Engineer: The target is the ribonuclease P protein component from Katanobacteria: MLPRQYRLTDDYDYRRVRRLGKIYQTPFFIISFAPSKDPKSIRFGFIVSKKIDKRAVIRNRVTRLMREMVSLSINNIPLGFDFVFIAKARMLNADLSLIKSAFSSFLTSFR

The starting nanobody, numbered sequentially, is: QVQLVESGGGSVQPGGSLRLSCVVSGYGYTIFYVGWFRQVPGKGLEWVSGIMVSDGITYYADSVKGRFTISQDNAKNTVYLQMNSLKPEDTAMYYCAALARDLETGLWERYWGKGTQVTVSS

Co-folded model of the target and the binder:
Amino acid sequence: MLPRQYRLTDDYDYRRVRRLGKIYQTPFFIISFAPSKDPKSIRFGFIVSKKIDKRAVIRNRVTRLMREMVSLSINNIPLGFDFVFIAKARMLNADLSLIKSAFSSFLTSFR
Amino acid sequence: QVQLVESGGGSVQPGGSLRLSCVVSGYGYTIFYVGWFRQVPGKGLEWVSGIMVSDGITYYADSVKGRFTISQDNAKNTVYLQMNSLKPEDTAMYYCAALARDLETGLWERYWGKGTQVTVSS
């Protein structure tokens, strides 16, 4: 679904983006993002806490929804940034169209 | 089109200071982020520092934290890189780059300056 080249995999990069990143709030998730060291790269990480739901099947569904949302929007996102999505409880009742709409609002705020 | 013009490079001794300027001009785009990059001949491009133009949030590579300061003057459409405590390993061609969004299409474009040389030697 989301190719390996677009995945944040390094704990250092997750911590850097979460600590230093610019924050954007949506009803479904928080987006933290910061410049990448590589101006040609774009990478995404996803966090779904057990506080959202104890069941791993449900948390994995939430992660998959966010990955699909990003994959469908990839051409509208600028290179040279790392992104971390942190799910909120409202993701439990969300579908793809709702979260794509919220993400589109974020993408418009890139001005 | 967006154009970037760097200035302020030169030769200094170790421990010295230089202030680089990046003047950003153009129309039809919103400038989102301006970054400084450097390149030593035969080596890859290294990100140095960046600033989010709209809210002024700044970022630094570990190799320059505490020595370099990025800032902006929106009235002059200029981004500055103050470089203090310069070391020989800071010797490089310095480029500024802007990430801009076309106001009509929403498409993203990265623009680069021609560079300014910084040389730190005894």

Analyst: All structures and binding effects here come from computation, not measurement.

Engineer: Is a binder with arginine in place of Met52, aspartate in place of Ser54 and serine in place of Arg110 stronger or weaker than the starting parent?

Analyst: Far weaker, by prediction. In the parent's CDR2, Met52 rests on target Phe33, Pro35 and Phe81, and Ser54 hydrogen-bonds to target Lys22. CDR3's Arg110 holds target Pro39 and Leu79. The variant has no reliable placement, and no single replacement can be blamed.

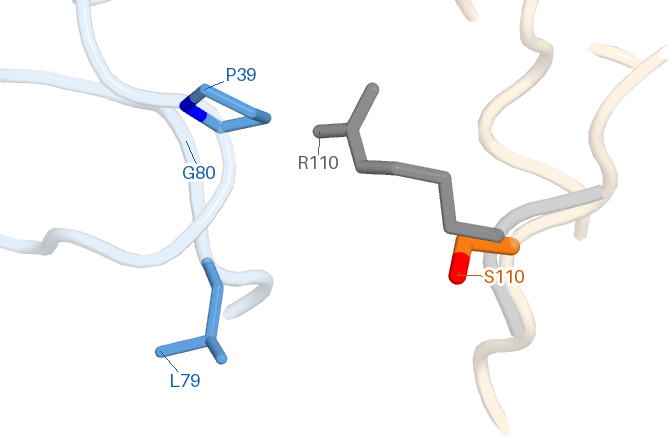
Serine (orange) in place of Arg110 (gray), overlaid on the parent's pose near target Pro39 and Leu79 (blue). Only one of the repeated predictions is pictured each time, with dashes for its possible hydrogen bonds; the discussion ignores those that don't recur across predictions.

Engineer: Were the binder to carry serine in place of Arg101, how would it fare?

Analyst: Likely far worse. This CDR3 arginine hydrogen-bonds to the target's Leu107 backbone. Serine may lack the reach, though with its pose uncertain, that is only an inference.

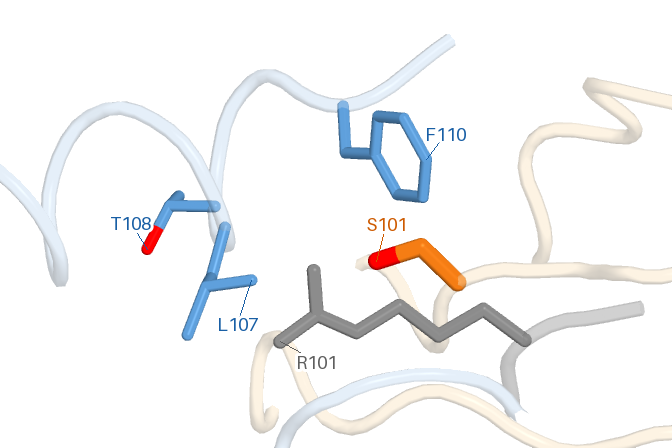
Serine in place of Arg101, near target Leu107 and Phe110.

Engineer: Estimate the effect of arginine in place of Tyr33, tyrosine in place of Arg101 and phenylalanine in place of Trp108.

Analyst: They likely impair binding severely. CDR1's Tyr33 lies against target Pro35 and Phe81, and CDR3's Trp108 against target Pro78 and Phe110. Charge may suit that first nonpolar patch poorly, but no dependable pose emerges to distinguish the three effects.

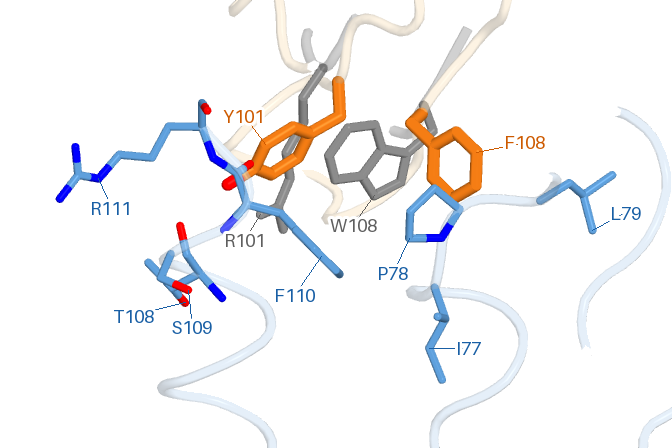
Phenylalanine in place of Trp108 and tyrosine in place of Arg101, overlaid on the parent's pose near target Pro78 and Phe110.

Engineer: Is phenylalanine in place of Leu99 stronger or weaker?

Analyst: Predicted to be much weaker. Leu99, in CDR3, nestles against target Pro78 and Phe81. A rigid ring may be too bulky there, though the variant's position is unresolved.

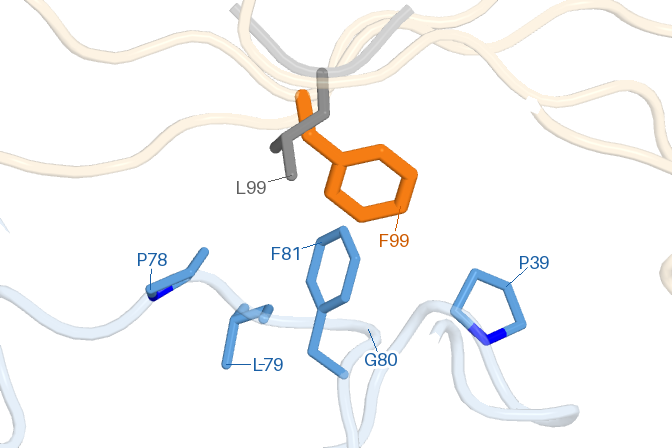
Phenylalanine in place of Leu99, near target Pro78 and Phe81.

Engineer: How would leucine in place of Trp108 fare?

Analyst: Likely far worse, with no trustworthy pose. In this parent, the broad tryptophan ring may be needed to span target Pro78 and Phe110.

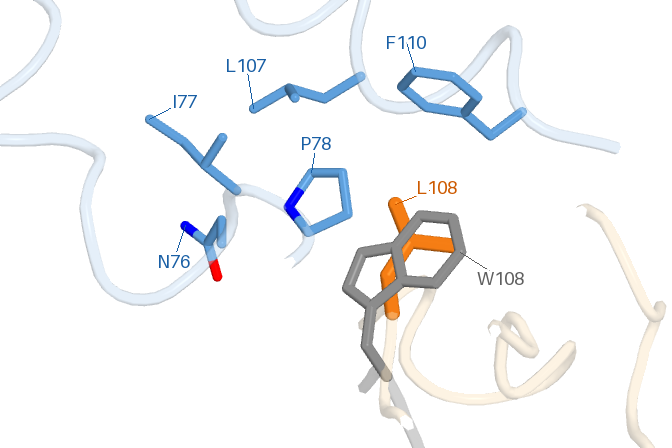
Leucine in place of Trp108, near target Pro78 and Phe110.

Engineer: What do you estimate for phenylalanine in place of Ile57 with lysine in place of Glu109?

Analyst: Likely a large improvement, and this becomes the parent. In CDR2, Ile57 touches only target Lys22, while Phe57 also covers Gly21, where the absence of a side chain may let a ring lie close. Binder Tyr59 gains a hydrogen bond to the target's Phe33 backbone, and framework Asp62 a salt bridge to target Arg19, although Arg101 loses its Leu107 bond. Neither residue at CDR3 position 109 makes lasting contact, but this step cannot divide the credit.

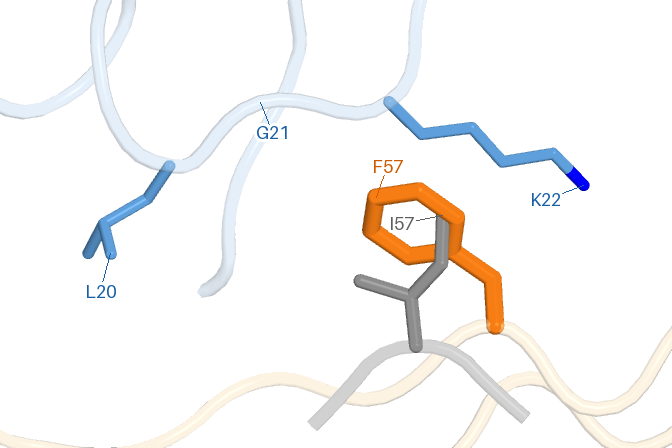
Phenylalanine in place of Ile57, near target Gly21 and Lys22.

Engineer: Is aspartate in place of Phe57 stronger or weaker?

Analyst: Far weaker in the prediction, and it cannot be placed reliably. A negative charge near target Lys22 sounds attractive, but apparently cannot substitute for a ring covering Gly21 and the lysine.

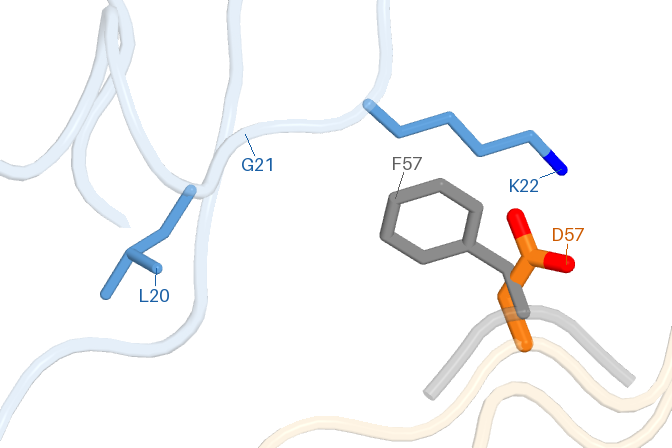
Aspartate in place of Phe57, near target Gly21 and Lys22.

Engineer: How would the binder fare with leucine in place of Phe57?

Analyst: Likely far worse. Leucine keeps target Lys22 but misses Gly21, and binder Tyr59 loses its backbone bond. Lys109 is still present, so the ring itself seems to matter, beyond simple hydrophobicity.

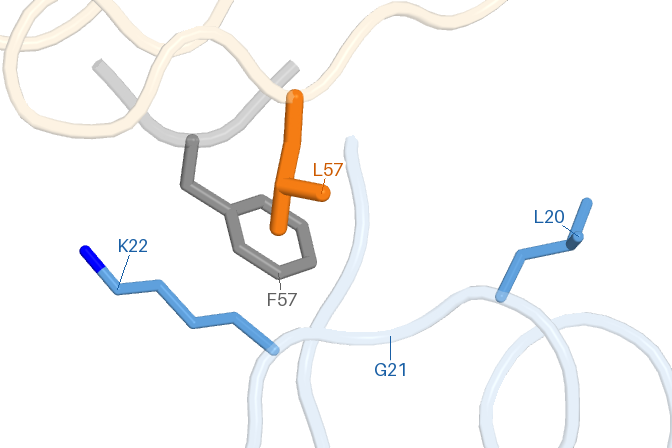
Leucine in place of Phe57, near target Gly21 and Lys22.

Engineer: Estimate the effect of tyrosine in place of Phe57 and serine in place of Tyr59.

Analyst: They likely impair binding greatly, leaving no credible pose. Serine removes the CDR2 ring lying on target Ala34 and Pro35, which could suffice, so tyrosine at 57 cannot be judged separately.

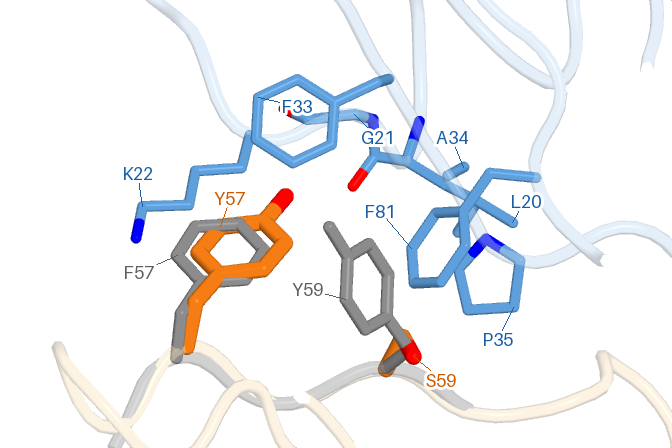
Tyrosine in place of Phe57 and serine in place of Tyr59, overlaid on the parent's pose near target Lys22, Ala34 and Pro35.

Engineer: Stronger or weaker with alanine in place of Phe57, phenylalanine in place of Trp108 and glutamine in place of Arg110?

Analyst: Much weaker, as modelled. Ala57 has no persistent target contact. Phe108 still touches target Pro78 and Phe110 but lacks tryptophan's hydrogen bond to the Asn76 backbone. Gln110 bonds to the target backbone at Pro39 instead of Leu79. Losing ring 57 fits the earlier steps, though all three may contribute.

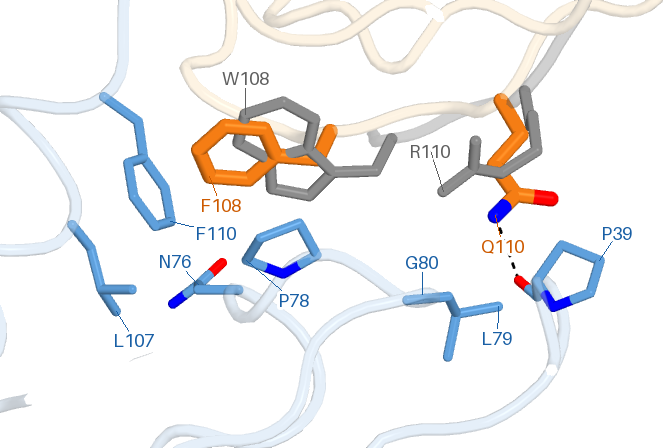
Phenylalanine in place of Trp108 and glutamine in place of Arg110, near target Pro39, Asn76 and Pro78.

Engineer: Were the binder to carry valine in place of Tyr33, how would it do?

Analyst: Likely far worse. Valine touches target Phe81 but no longer Pro35, and binder Met52 slips off Phe81. Bridging that patch probably takes a larger side chain.

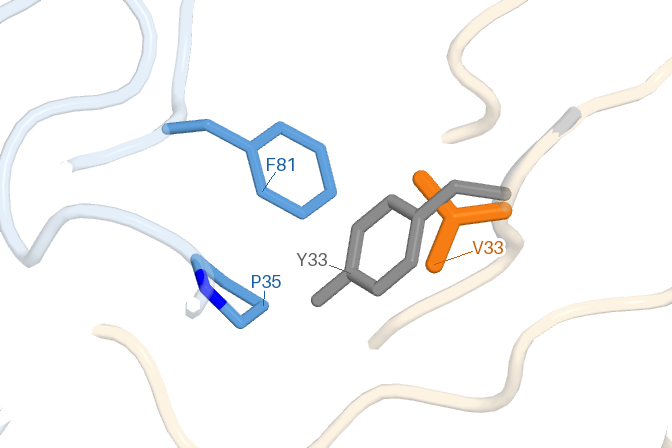
Valine in place of Tyr33, near target Pro35 and Phe81.

Engineer: Estimate whether phenylalanine in place of Tyr59 improves, impairs or maintains binding.

Analyst: It likely improves binding and is carried forward. Removing the hydroxyl sacrifices the bond to the target's Phe33 backbone, but the ring keeps Ala34 and Pro35 and adds Gly21. Binder Met52 trades target Phe81 for Phe110 and Arg111. Closer nonpolar packing seems to outweigh the hydrogen bond.

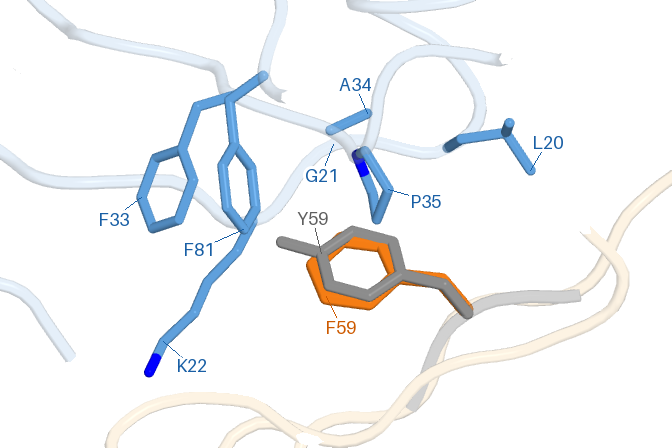
Phenylalanine in place of Tyr59, near target Gly21, Phe33, Ala34 and Pro35.

Engineer: Is the binder stronger or weaker with glutamine in place of Leu99, glycine in place of Ala100 and leucine in place of Trp108?

Analyst: Predicted stronger, making this the parent. Gln99 exchanges packing on target Pro78 and Phe81 for a hydrogen bond to the Leu79 backbone. Leu108 gives up tryptophan's hydrogen bond and target Phe110 but lies along Asn76, Ile77 and Pro78. Binder Arg101 gains a bond to the Asn76 backbone. Position 100 makes no stable contact either way, though glycine may let CDR3 bend. Leu108 alone scores poorly in the starting design, so context appears to matter, and the credit belongs to the set.

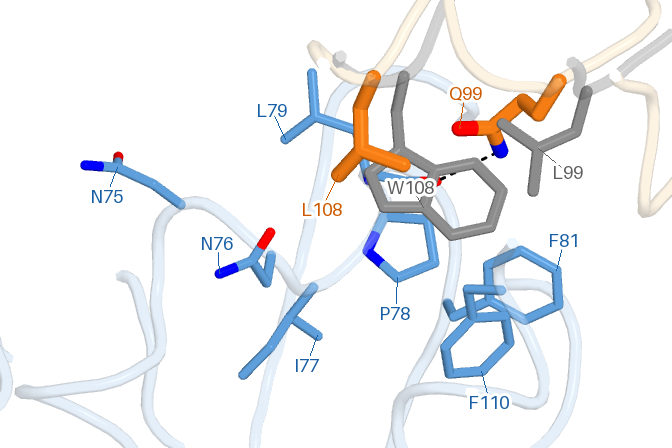
Glutamine in place of Leu99 and leucine in place of Trp108, near target Asn76, Ile77, Pro78 and Leu79.

Engineer: How would it fare with tyrosine in place of both Phe59 and Arg101?

Analyst: Likely worse. Tyr59 regains its backbone bond but loses packing on target Gly21, Lys22 and Phe33. Tyr101 leans on target Phe110 and Arg111 without arginine's hydrogen bonds to Asn76 and the Phe110 backbone. Either loss could contribute.

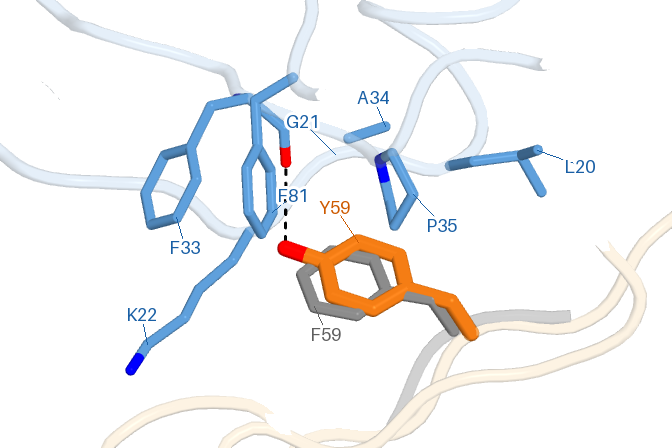
Tyrosine in place of Phe59, near target Gly21, Lys22 and Phe33.

Engineer: Estimate the effect of valine in place of Phe32.

Analyst: It likely impairs binding sharply. This CDR1 ring spans target Pro78 and Phe110. Valine touches Phe110 and Arg111 but leaves Pro78, and binder Arg101 loses its bonds to Asn76. The ring may help seat the neighbouring CDR3.

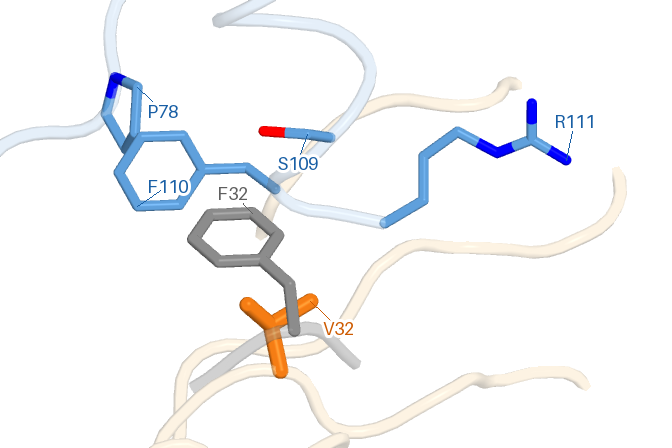
Valine in place of Phe32, near target Pro78, Phe110 and Arg111.

Engineer: Stronger or weaker with methionine in place of Tyr33, leucine in place of Phe57 and phenylalanine in place of Leu108?

Analyst: Expected to be far weaker, with the binding position unclear. Two rings disappear, from target Pro35 and Phe81 and from Gly21 and Lys22, while a new one may crowd the target's Asn76 loop. Their shares cannot be separated.

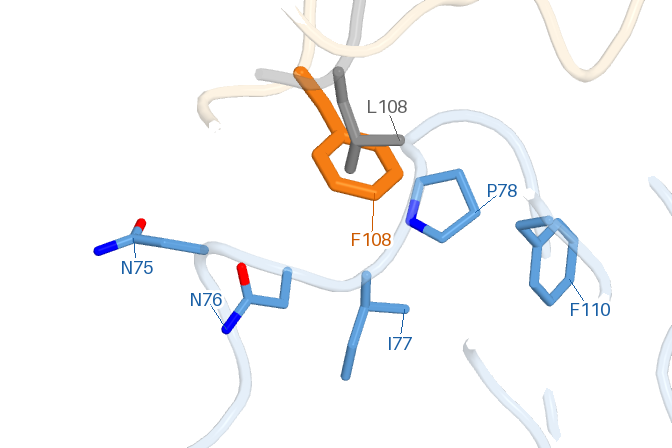
Phenylalanine in place of Leu108, near target Asn76, Ile77 and Pro78.

Engineer: How would the binder fare with tryptophan in place of Phe32 and leucine in place of Phe59?

Analyst: Likely far worse. Trp32 keeps target Pro78 and Phe110 and adds Phe81. Leu59 keeps target Ala34 and Pro35 and picks up Leu20, but abandons Gly21, Lys22 and Phe33. That lost coverage is a plausible cause, though tryptophan's bulk may also hurt.

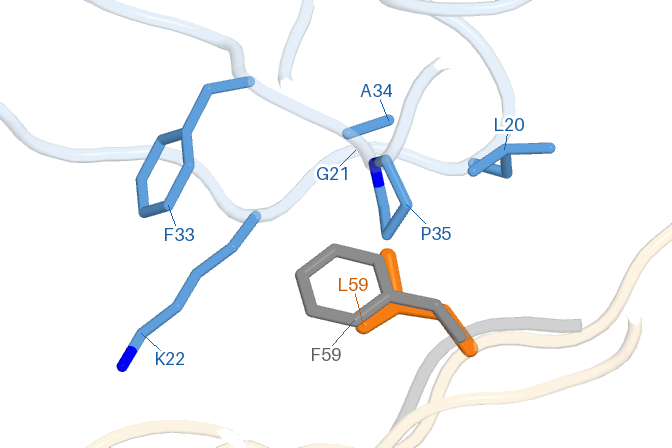
Leucine in place of Phe59, near target Leu20, Gly21, Ala34 and Pro35.

Engineer: Which design comes out best?

Analyst: The one carrying Phe57, Phe59, Gln99, Gly100, Leu108 and Lys109, predicted to bind far better than the start, with a confidently modelled interface: QVQLVESGGGSVQPGGSLRLSCVVSGYGYTIFYVGWFRQVPGKGLEWVSGIMVSDGFTFYADSVKGRFTISQDNAKNTVYLQMNSLKPEDTAMYYCAAQGRDLETGLLKRYWGKGTQVTVSS

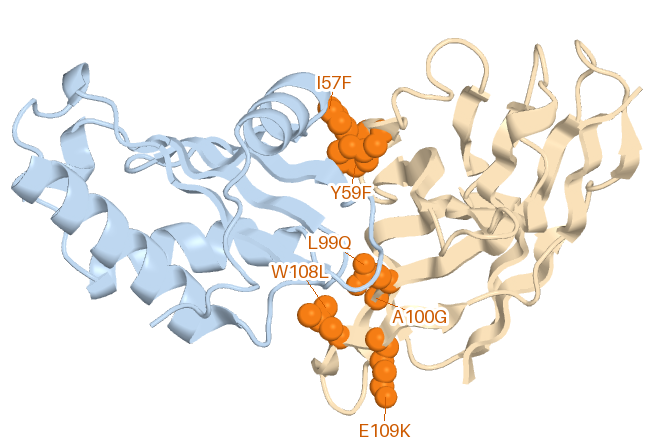
The whole final complex, with the target pale blue, the binder pale orange and side chains that differ from the start as orange spheres.

Engineer: What does this target want from a binder?

Analyst: The predictions favor aromatic rings over its exposed nonpolar surfaces. Binder Phe57 and Phe59 cover target Gly21, Lys22 and Phe33 through Pro35. Binder Tyr33 bridges target Pro35 and Phe81, and binder Phe32 spans target Pro78 and Phe110.

In CDR3, they favor long hydrogen-bond donors that reach the target backbone: Gln99 to Leu79, Arg101 to Asn76 and Phe110, and Arg110 to Pro39. Leu108 is supported only alongside Gln99 and Gly100. Binder Asp55 and Asp62 pair with target Lys22 and Arg19, though neither is varied here.

The predictions argue against shrinking those rings, putting aspartate at 57, restoring the hydroxyl at 59, shortening Arg101 or placing phenylalanine at 99.